Biochemist: The target is a MerR family transcriptional regulator from an unclassified Clostridioides, possibly just one domain of it: MKYPMDDVSKITNISSSSIRFYEEKDLLLSISSKPSGVRYFCEEDIERLTFIKDLKNAGLSIKDIHECFHLCDMGDDTIDKRIQLFQ

The starting binder is a 120-residue nanobody: EVQLVESGGGLVQPGGSLRLSCAASGFALRFAITAWFRQAPGKEREFVAESRPFAPIKYGASVVGRFTMSRDDSKNTVYLQMNSLRAEDTAVYYCAALIFIGGGKTEVYWGQGTLVTVSS

In silico complex, binder last:
Amino acid sequence: MKYPMDDVSKITNISSSSIRFYEEKDLLLSISSKPSGVRYFCEEDIERLTFIKDLKNAGLSIKDIHECFHLCDMGDDTIDKRIQLFQ
Amino acid sequence: EVQLVESGGGLVQPGGSLRLSCAASGFALRFAITAWFRQAPGKEREFVAESRPFAPIKYGASVVGRFTMSRDDSKNTVYLQMNSLRAEDTAVYYCAALIFIGGGKTEVYWGQGTLVTVSS
């Protein structure tokens, strides 16, 4: 399912300008529609936005949040690579 | 000080159930990649389950469908619900956490383990 900006802002209680800022920081998976430029967000984007809000409330910087998301996305599908993360 | 403390191990009959807990202190589990491993006598450590943000729980092939991992952020605790237990599930079960410490660096912590014995 995909969501327009207004719906995401209402669901998360985050302003559209803040959501754009997070997108510019590569924290979201959003897709711009061309040529209209209308943005669509997936359900994972809503989860990411909620997580960003929690992490900022916990005092993490945007840089820290970016590193956290990178680590959470790191690692391929194999069990062996997941095991190596804990070595 | 970062600590992981497992609990809930014990003796259980085949076909039974047991719930393991891993209580974390010194960091927030919601920011961590957490996992369960196990080691049976004379065998190498085996992957059981992994929880990470934004992803489904990943399970080892030997336990999928029988074990369920979960997390309670309010208690800063992860759980391993073990159902339909078999003799081959007998092992010491370990909780592990990978945390990031800023600047692109990570640290890994292990609990001391909790023994699960499945025997009639």

Where do they meet?

Structural biologist: On a mostly helical surface, where the target's hydrophobic F51, L55, L71, I79 and F86 lie among charged residues such as D54, D64 and R82. All three binder CDRs and some framework residues take part. Numbering is sequential along each chain, not by an antibody scheme. The structures and binding effects are all computed, and would need experiments to confirm them.

Biochemist: What does I101V do in the binder's CDR3?

Structural biologist: It is predicted to leave binding essentially unchanged. Neither isoleucine nor valine makes a lasting target contact here, so the missing carbon probably matters little. The starting design remains the parent sequence.

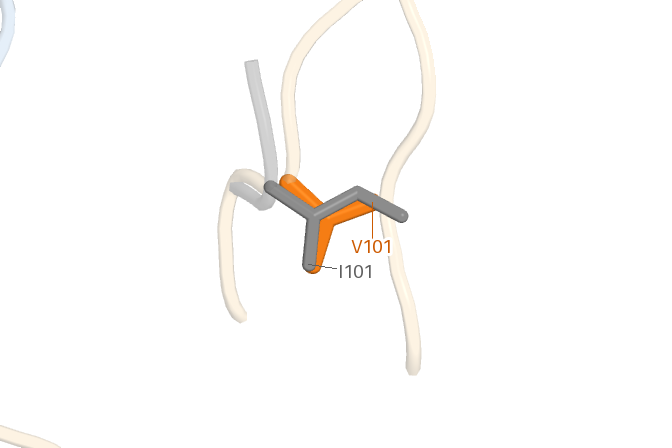
I101V with no target residue near enough to draw, the old binder overlaid on the new pose; close-ups show old side chains gray, new ones orange and target residues blue. Here and below, any dashes link polar atoms that lie close in one sampled model; only those that persist from model to model count as bonds in the text.

Biochemist: And P53G/L98F, in CDR2 and CDR3?

Structural biologist: The pair is predicted to weaken binding. In the parent sequence, P53 rests against the target's F51 and C72, and L98 against L85 and F86. The variant has no reliable pose, so its contacts are unknown. Glycine could loosen the loop and phenylalanine could crowd the interface, but neither can be singled out.

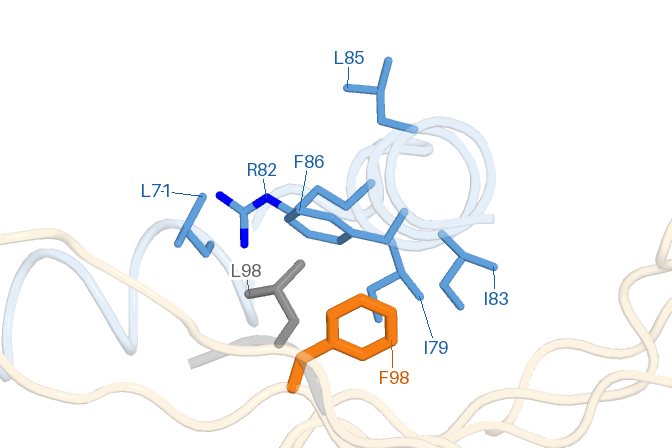
L98F with target residues L71, I79, R82, I83, L85 and F86.

Biochemist: What about E50R in CDR2?

Structural biologist: This replacement is predicted to destabilize the complex. E50 forms a salt bridge with the target's R82, and arginine would plausibly turn that attraction into repulsion, though the variant's pose is too uncertain to tell.

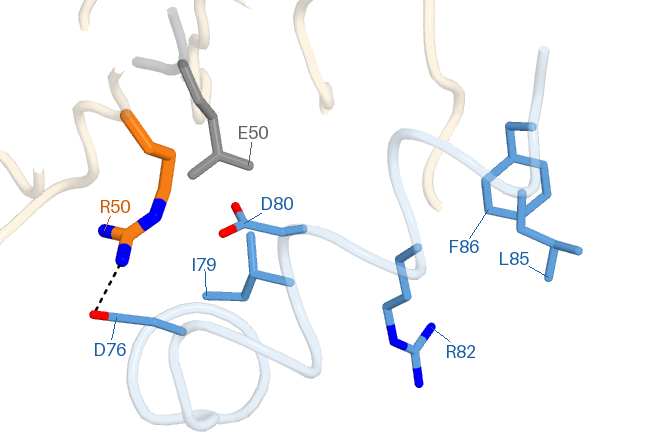
E50R with target residues D76, I79, D80, R82, L85 and F86.

Biochemist: And the uncharged E50M?

Structural biologist: It too is predicted to weaken binding, again without a dependable pose. Methionine can neither repel the target's R82 nor pair with its charge, so losing the salt bridge is a likely explanation for both variants. E50 stays.

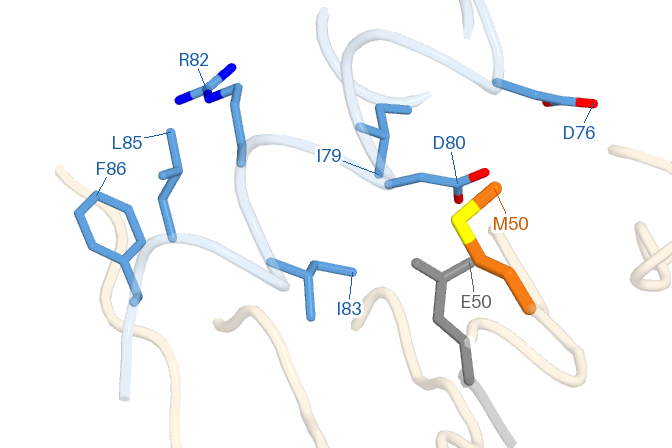
E50M with target residues D76, I79, D80, R82, I83, L85 and F86.

Biochemist: How does F31T in CDR1 fare?

Structural biologist: It is predicted to strengthen binding greatly. Phenylalanine lies against the target's F51 and L55, and threonine keeps both while adding D54. The binder's R30, I33 and F47 gain contacts with T50, L71 and R82 respectively, although its R52 loses a hydrogen bond to the C72 backbone. A compact, partly polar side chain may let the loop settle better on this mixed surface. This variant becomes the parent sequence.

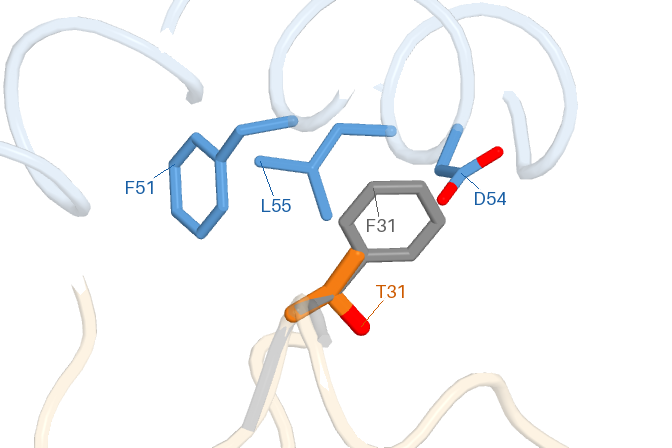
F31T with target residues F51, D54 and L55, the old binder overlaid on the new pose.

Biochemist: What happens with G102P in CDR3?

Structural biologist: Proline is predicted to stabilize the complex. Glycine only grazes the target's L60 and D64, whereas the ring sits against the loop residues G59 and L60. The backbone of the binder's G104 also gains a hydrogen bond to D64. Proline restricts the backbone and may hold CDR3 in a suitable shape. It joins T31 in the parent sequence.

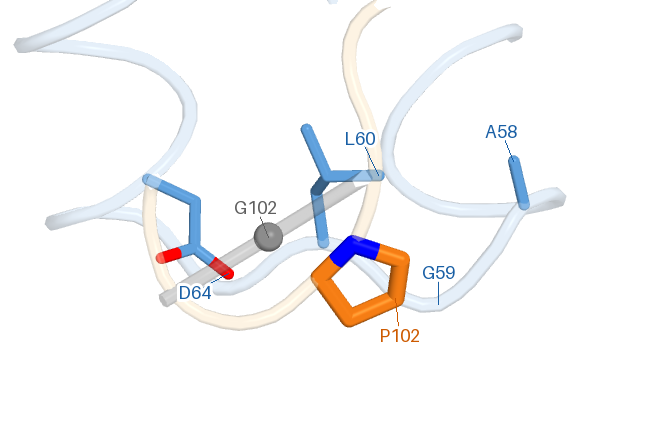
G102P with target residues A58, G59, L60 and D64.

Biochemist: And F100L in the same loop?

Structural biologist: That is predicted to weaken binding. In the current parent sequence, F100 spans the target's F51, C68, L71 and C72, while leucine reaches only C68. It is still hydrophobic, but apparently lacks the breadth to cover this patch. F100 is kept.

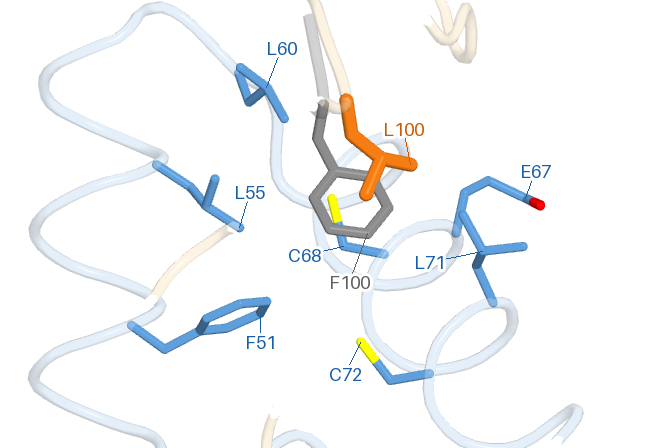
F100L with target residues F51, L55, L60, E67, C68, L71 and C72.

Biochemist: What does F54N do in CDR2?

Structural biologist: The variant is predicted to destabilize the complex. F54 touches the target's E44, E47, R48, F51 and F69, and asparagine retains just E47 and R48. The binder's R30 and T31 also lose T50 and L55 respectively. Despite the nearby charges, a ring that reaches the target's phenylalanines seems more useful than a small polar group.

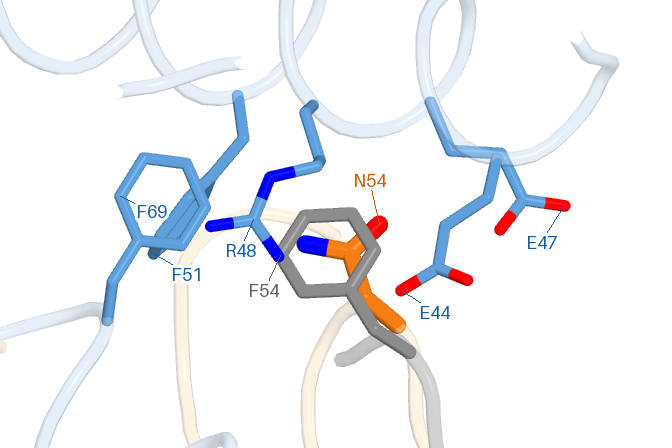
F54N with target residues E44, E47, R48, F51 and F69.

Biochemist: How about A35P, at the end of CDR1?

Structural biologist: Here proline is predicted to weaken binding. Like alanine, it touches the target's F86, but other contacts shift. The binder's F47 and K58 leave R82, and its R52 loses a salt bridge with D77. New contacts, R52 with the C72 backbone and K58 with D76, apparently don't compensate. Proline may distort the strand that supports this face.

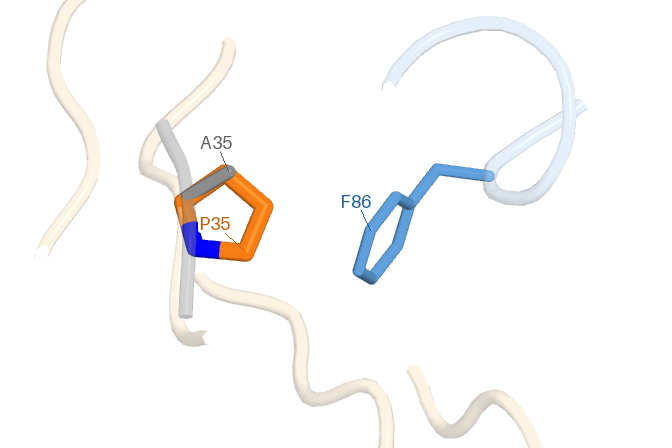
A35P with target residue F86.

Biochemist: And L98W in CDR3?

Structural biologist: Tryptophan is predicted to destabilize the complex. It keeps the target's F86 but trades L85 for R82. Although a few contacts form elsewhere, the binder's I33, A35 and F37 all lose F86. The bulky ring probably displaces that phenylalanine from its hollow in the binder, so L98 stays.

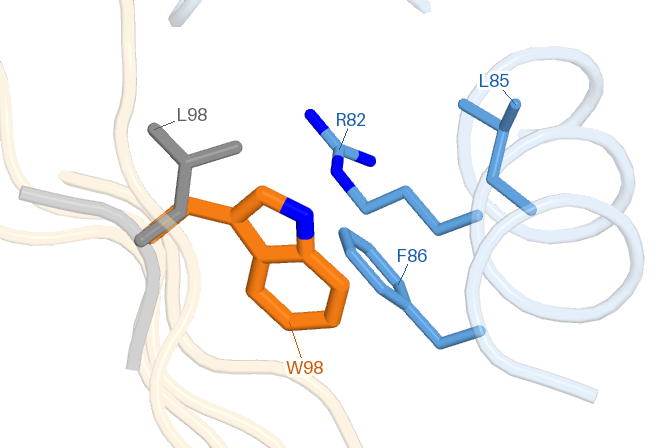
L98W with target residues R82, L85 and F86.

Biochemist: What comes of P102Y?

Structural biologist: This replacement is predicted to weaken binding. Proline's close contact with the target's G59 and L60 gives way to a glancing touch on those residues and D64. With tyrosine and glycine both behind proline, shape or rigidity seems to count for more than size.

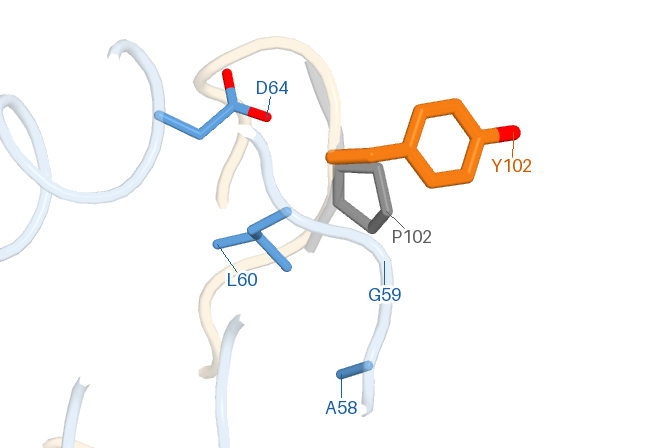
P102Y with target residues A58, G59, L60 and D64.

Biochemist: What about F100W/T106A, both in CDR3?

Structural biologist: Together they are predicted to destabilize the complex severely. Tryptophan keeps the target's F51, C68, L71 and C72 and adds L55, while position 106 has no stable target contact before or after. The contacts don't explain the result, and the two replacements can't be separated. Neither is carried forward.

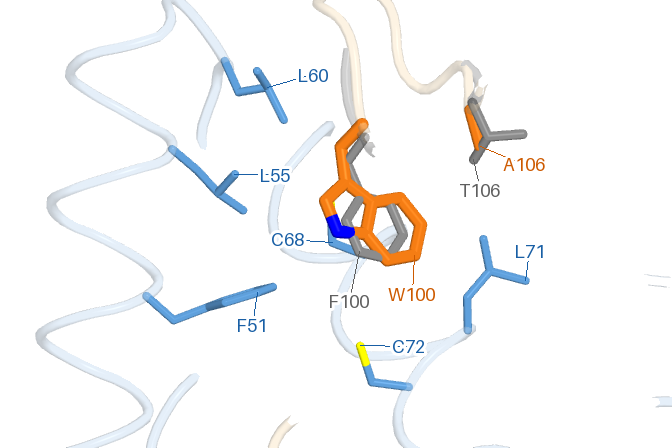
F100W/T106A with target residues F51, L55, L60, C68, L71 and C72.

Biochemist: And A55N/Y59F in the binder's CDR2?

Structural biologist: This pair is predicted to strengthen binding. A55 has no persistent target contact, but asparagine's amide forms a hydrogen bond to the backbone of the target's C72. The binder's position 59 only brushes I79 with either ring. The new bond is a plausible contributor, though no variant isolates it. Both replacements enter the parent sequence.

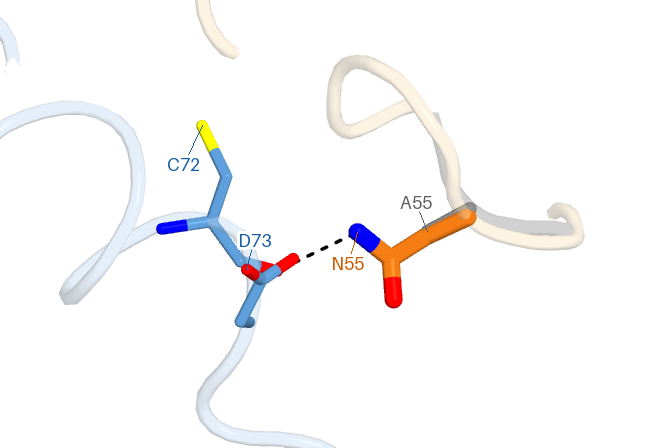
A55N with target residues C72 and D73.

Biochemist: How does T31D/G103F, in CDR1 and CDR3, compare?

Structural biologist: It is predicted to leave the complex about as stable as before. Aspartate keeps the target's F51 and D54 but loses L55, and brings like charges together at D54. The binder's position 103 still bonds to D64 through its backbone, and its I33 gains L85. Each replacement may be tolerated, or their effects may cancel. The parent sequence is unchanged.

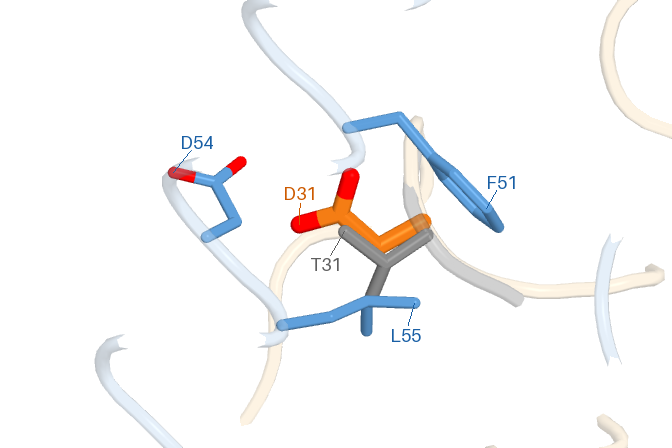
T31D with target residues F51, D54 and L55.

Biochemist: What does A96Y do at the base of CDR3?

Structural biologist: It is predicted to weaken binding. Alanine touches the target's F86, while tyrosine meets R82 instead. The binder's I33, A35 and F37 lose F86, and its R45 picks that residue up. As with L98W, a large ring seems to take the room F86 needs, and new contacts from the binder's R52 and K58 don't appear to make up for it.

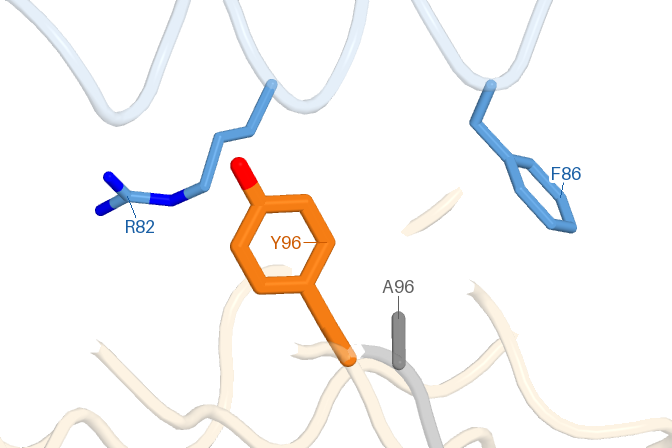
A96Y with target residues R82 and F86.

Biochemist: And L98P?

Structural biologist: That variant is predicted to weaken binding sharply. Proline still touches the target's L85 and F86, but the binder's T31 loses L55, I33 shifts from F86 to L85, and P102 loses G59, while F100 gains L55. Such scattered changes suggest a distorted CDR3 backbone, though they hardly account for the size of the effect.

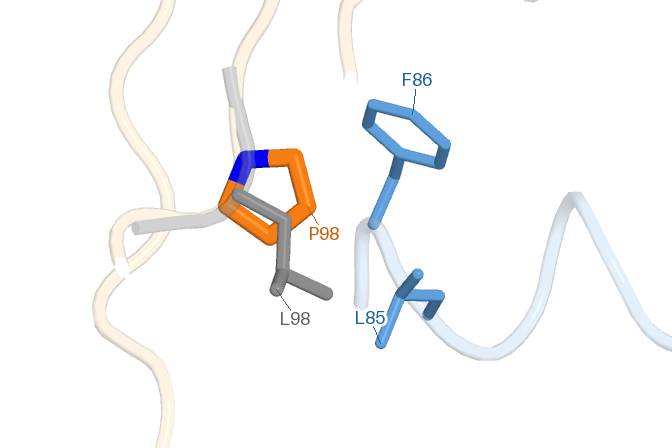
L98P with target residues L85 and F86.

Biochemist: What happens with T31K?

Structural biologist: Lysine is predicted to destabilize the complex markedly. It touches only the target's D54, giving up threonine's contacts with F51 and L55, and the binder's R30 loses T50. Opposite charge alone seems insufficient. Threonine, and aspartate in its paired variant, fare better than lysine or phenylalanine, which suggests that this spot favors a short side chain.

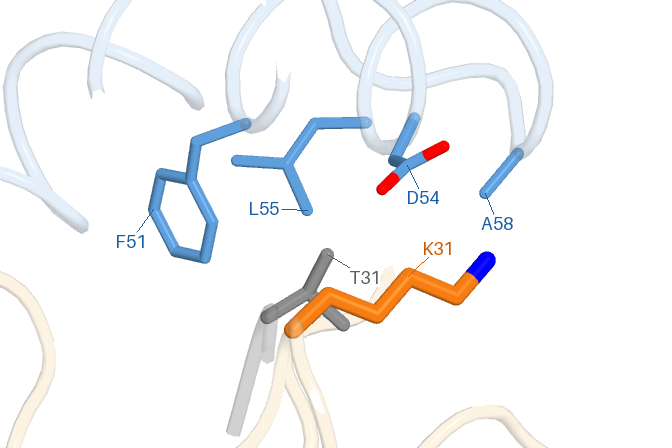
T31K with target residues F51, D54, L55 and A58.

Biochemist: And A35T/A96Y?

Structural biologist: The combination is predicted to weaken binding. Both alanines touch the target's F86, whereas T35 merely skims R82 and Y96 lies against it. The binder's I33 and F37 lose F86 too, and its F47 loses R82. This resembles A96Y alone, so threonine offers no rescue, and its own effect is unclear.

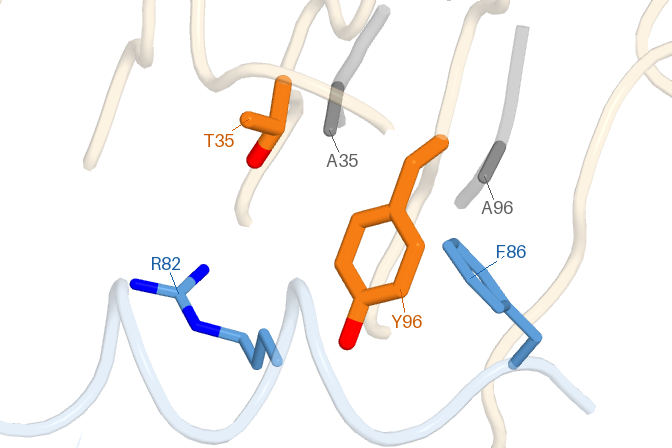
A35T/A96Y with target residues R82 and F86.

Biochemist: Which design comes out best overall?

Structural biologist: The one carrying F31T/A55N/Y59F/G102P, which is predicted to bind far more strongly than the start and has a confidently modelled interface: EVQLVESGGGLVQPGGSLRLSCAASGFALRTAITAWFRQAPGKEREFVAESRPFNPIKFGASVVGRFTMSRDDSKNTVYLQMNSLRAEDTAVYYCAALIFIPGGKTEVYWGQGTLVTVSS

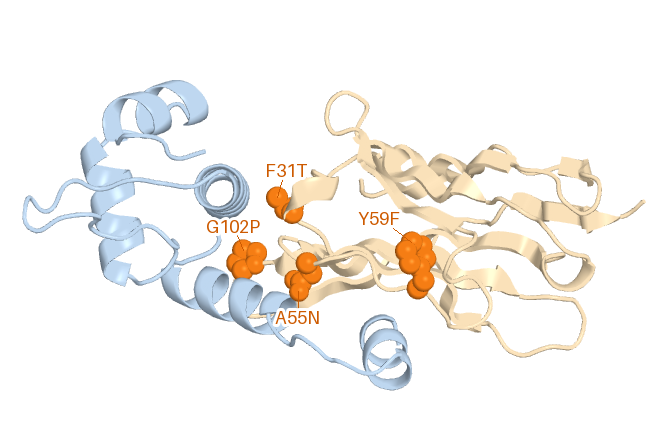
The final complex, with the target pale blue, the binder pale orange and side chains that differ from the start as orange spheres.

Biochemist: So what does this target want from a binder?

Structural biologist: The predictions favor a hollow for the target's F86, lined by the binder's I33, A35, F37, A96, L98, V108 and W110, with 35 and 96 kept small and leucine at 98. They favor the binder's phenylalanines at 54 and 100 for the hydrophobic surface around the target's F51, and glutamate at 50 opposite R82. A compact threonine suits binder position 31, beside the target's D54 and L55, and proline suits 102, against G59 and L60. The binder's N55, accompanied by F59, offers a hydrogen bond to the C72 backbone.

They disfavor large rings that crowd the target's F86 and, on the binder, proline at 35 or 98, lysine or phenylalanine at 31, smaller side chains at 54 or 100, and loss of the negative charge at 50.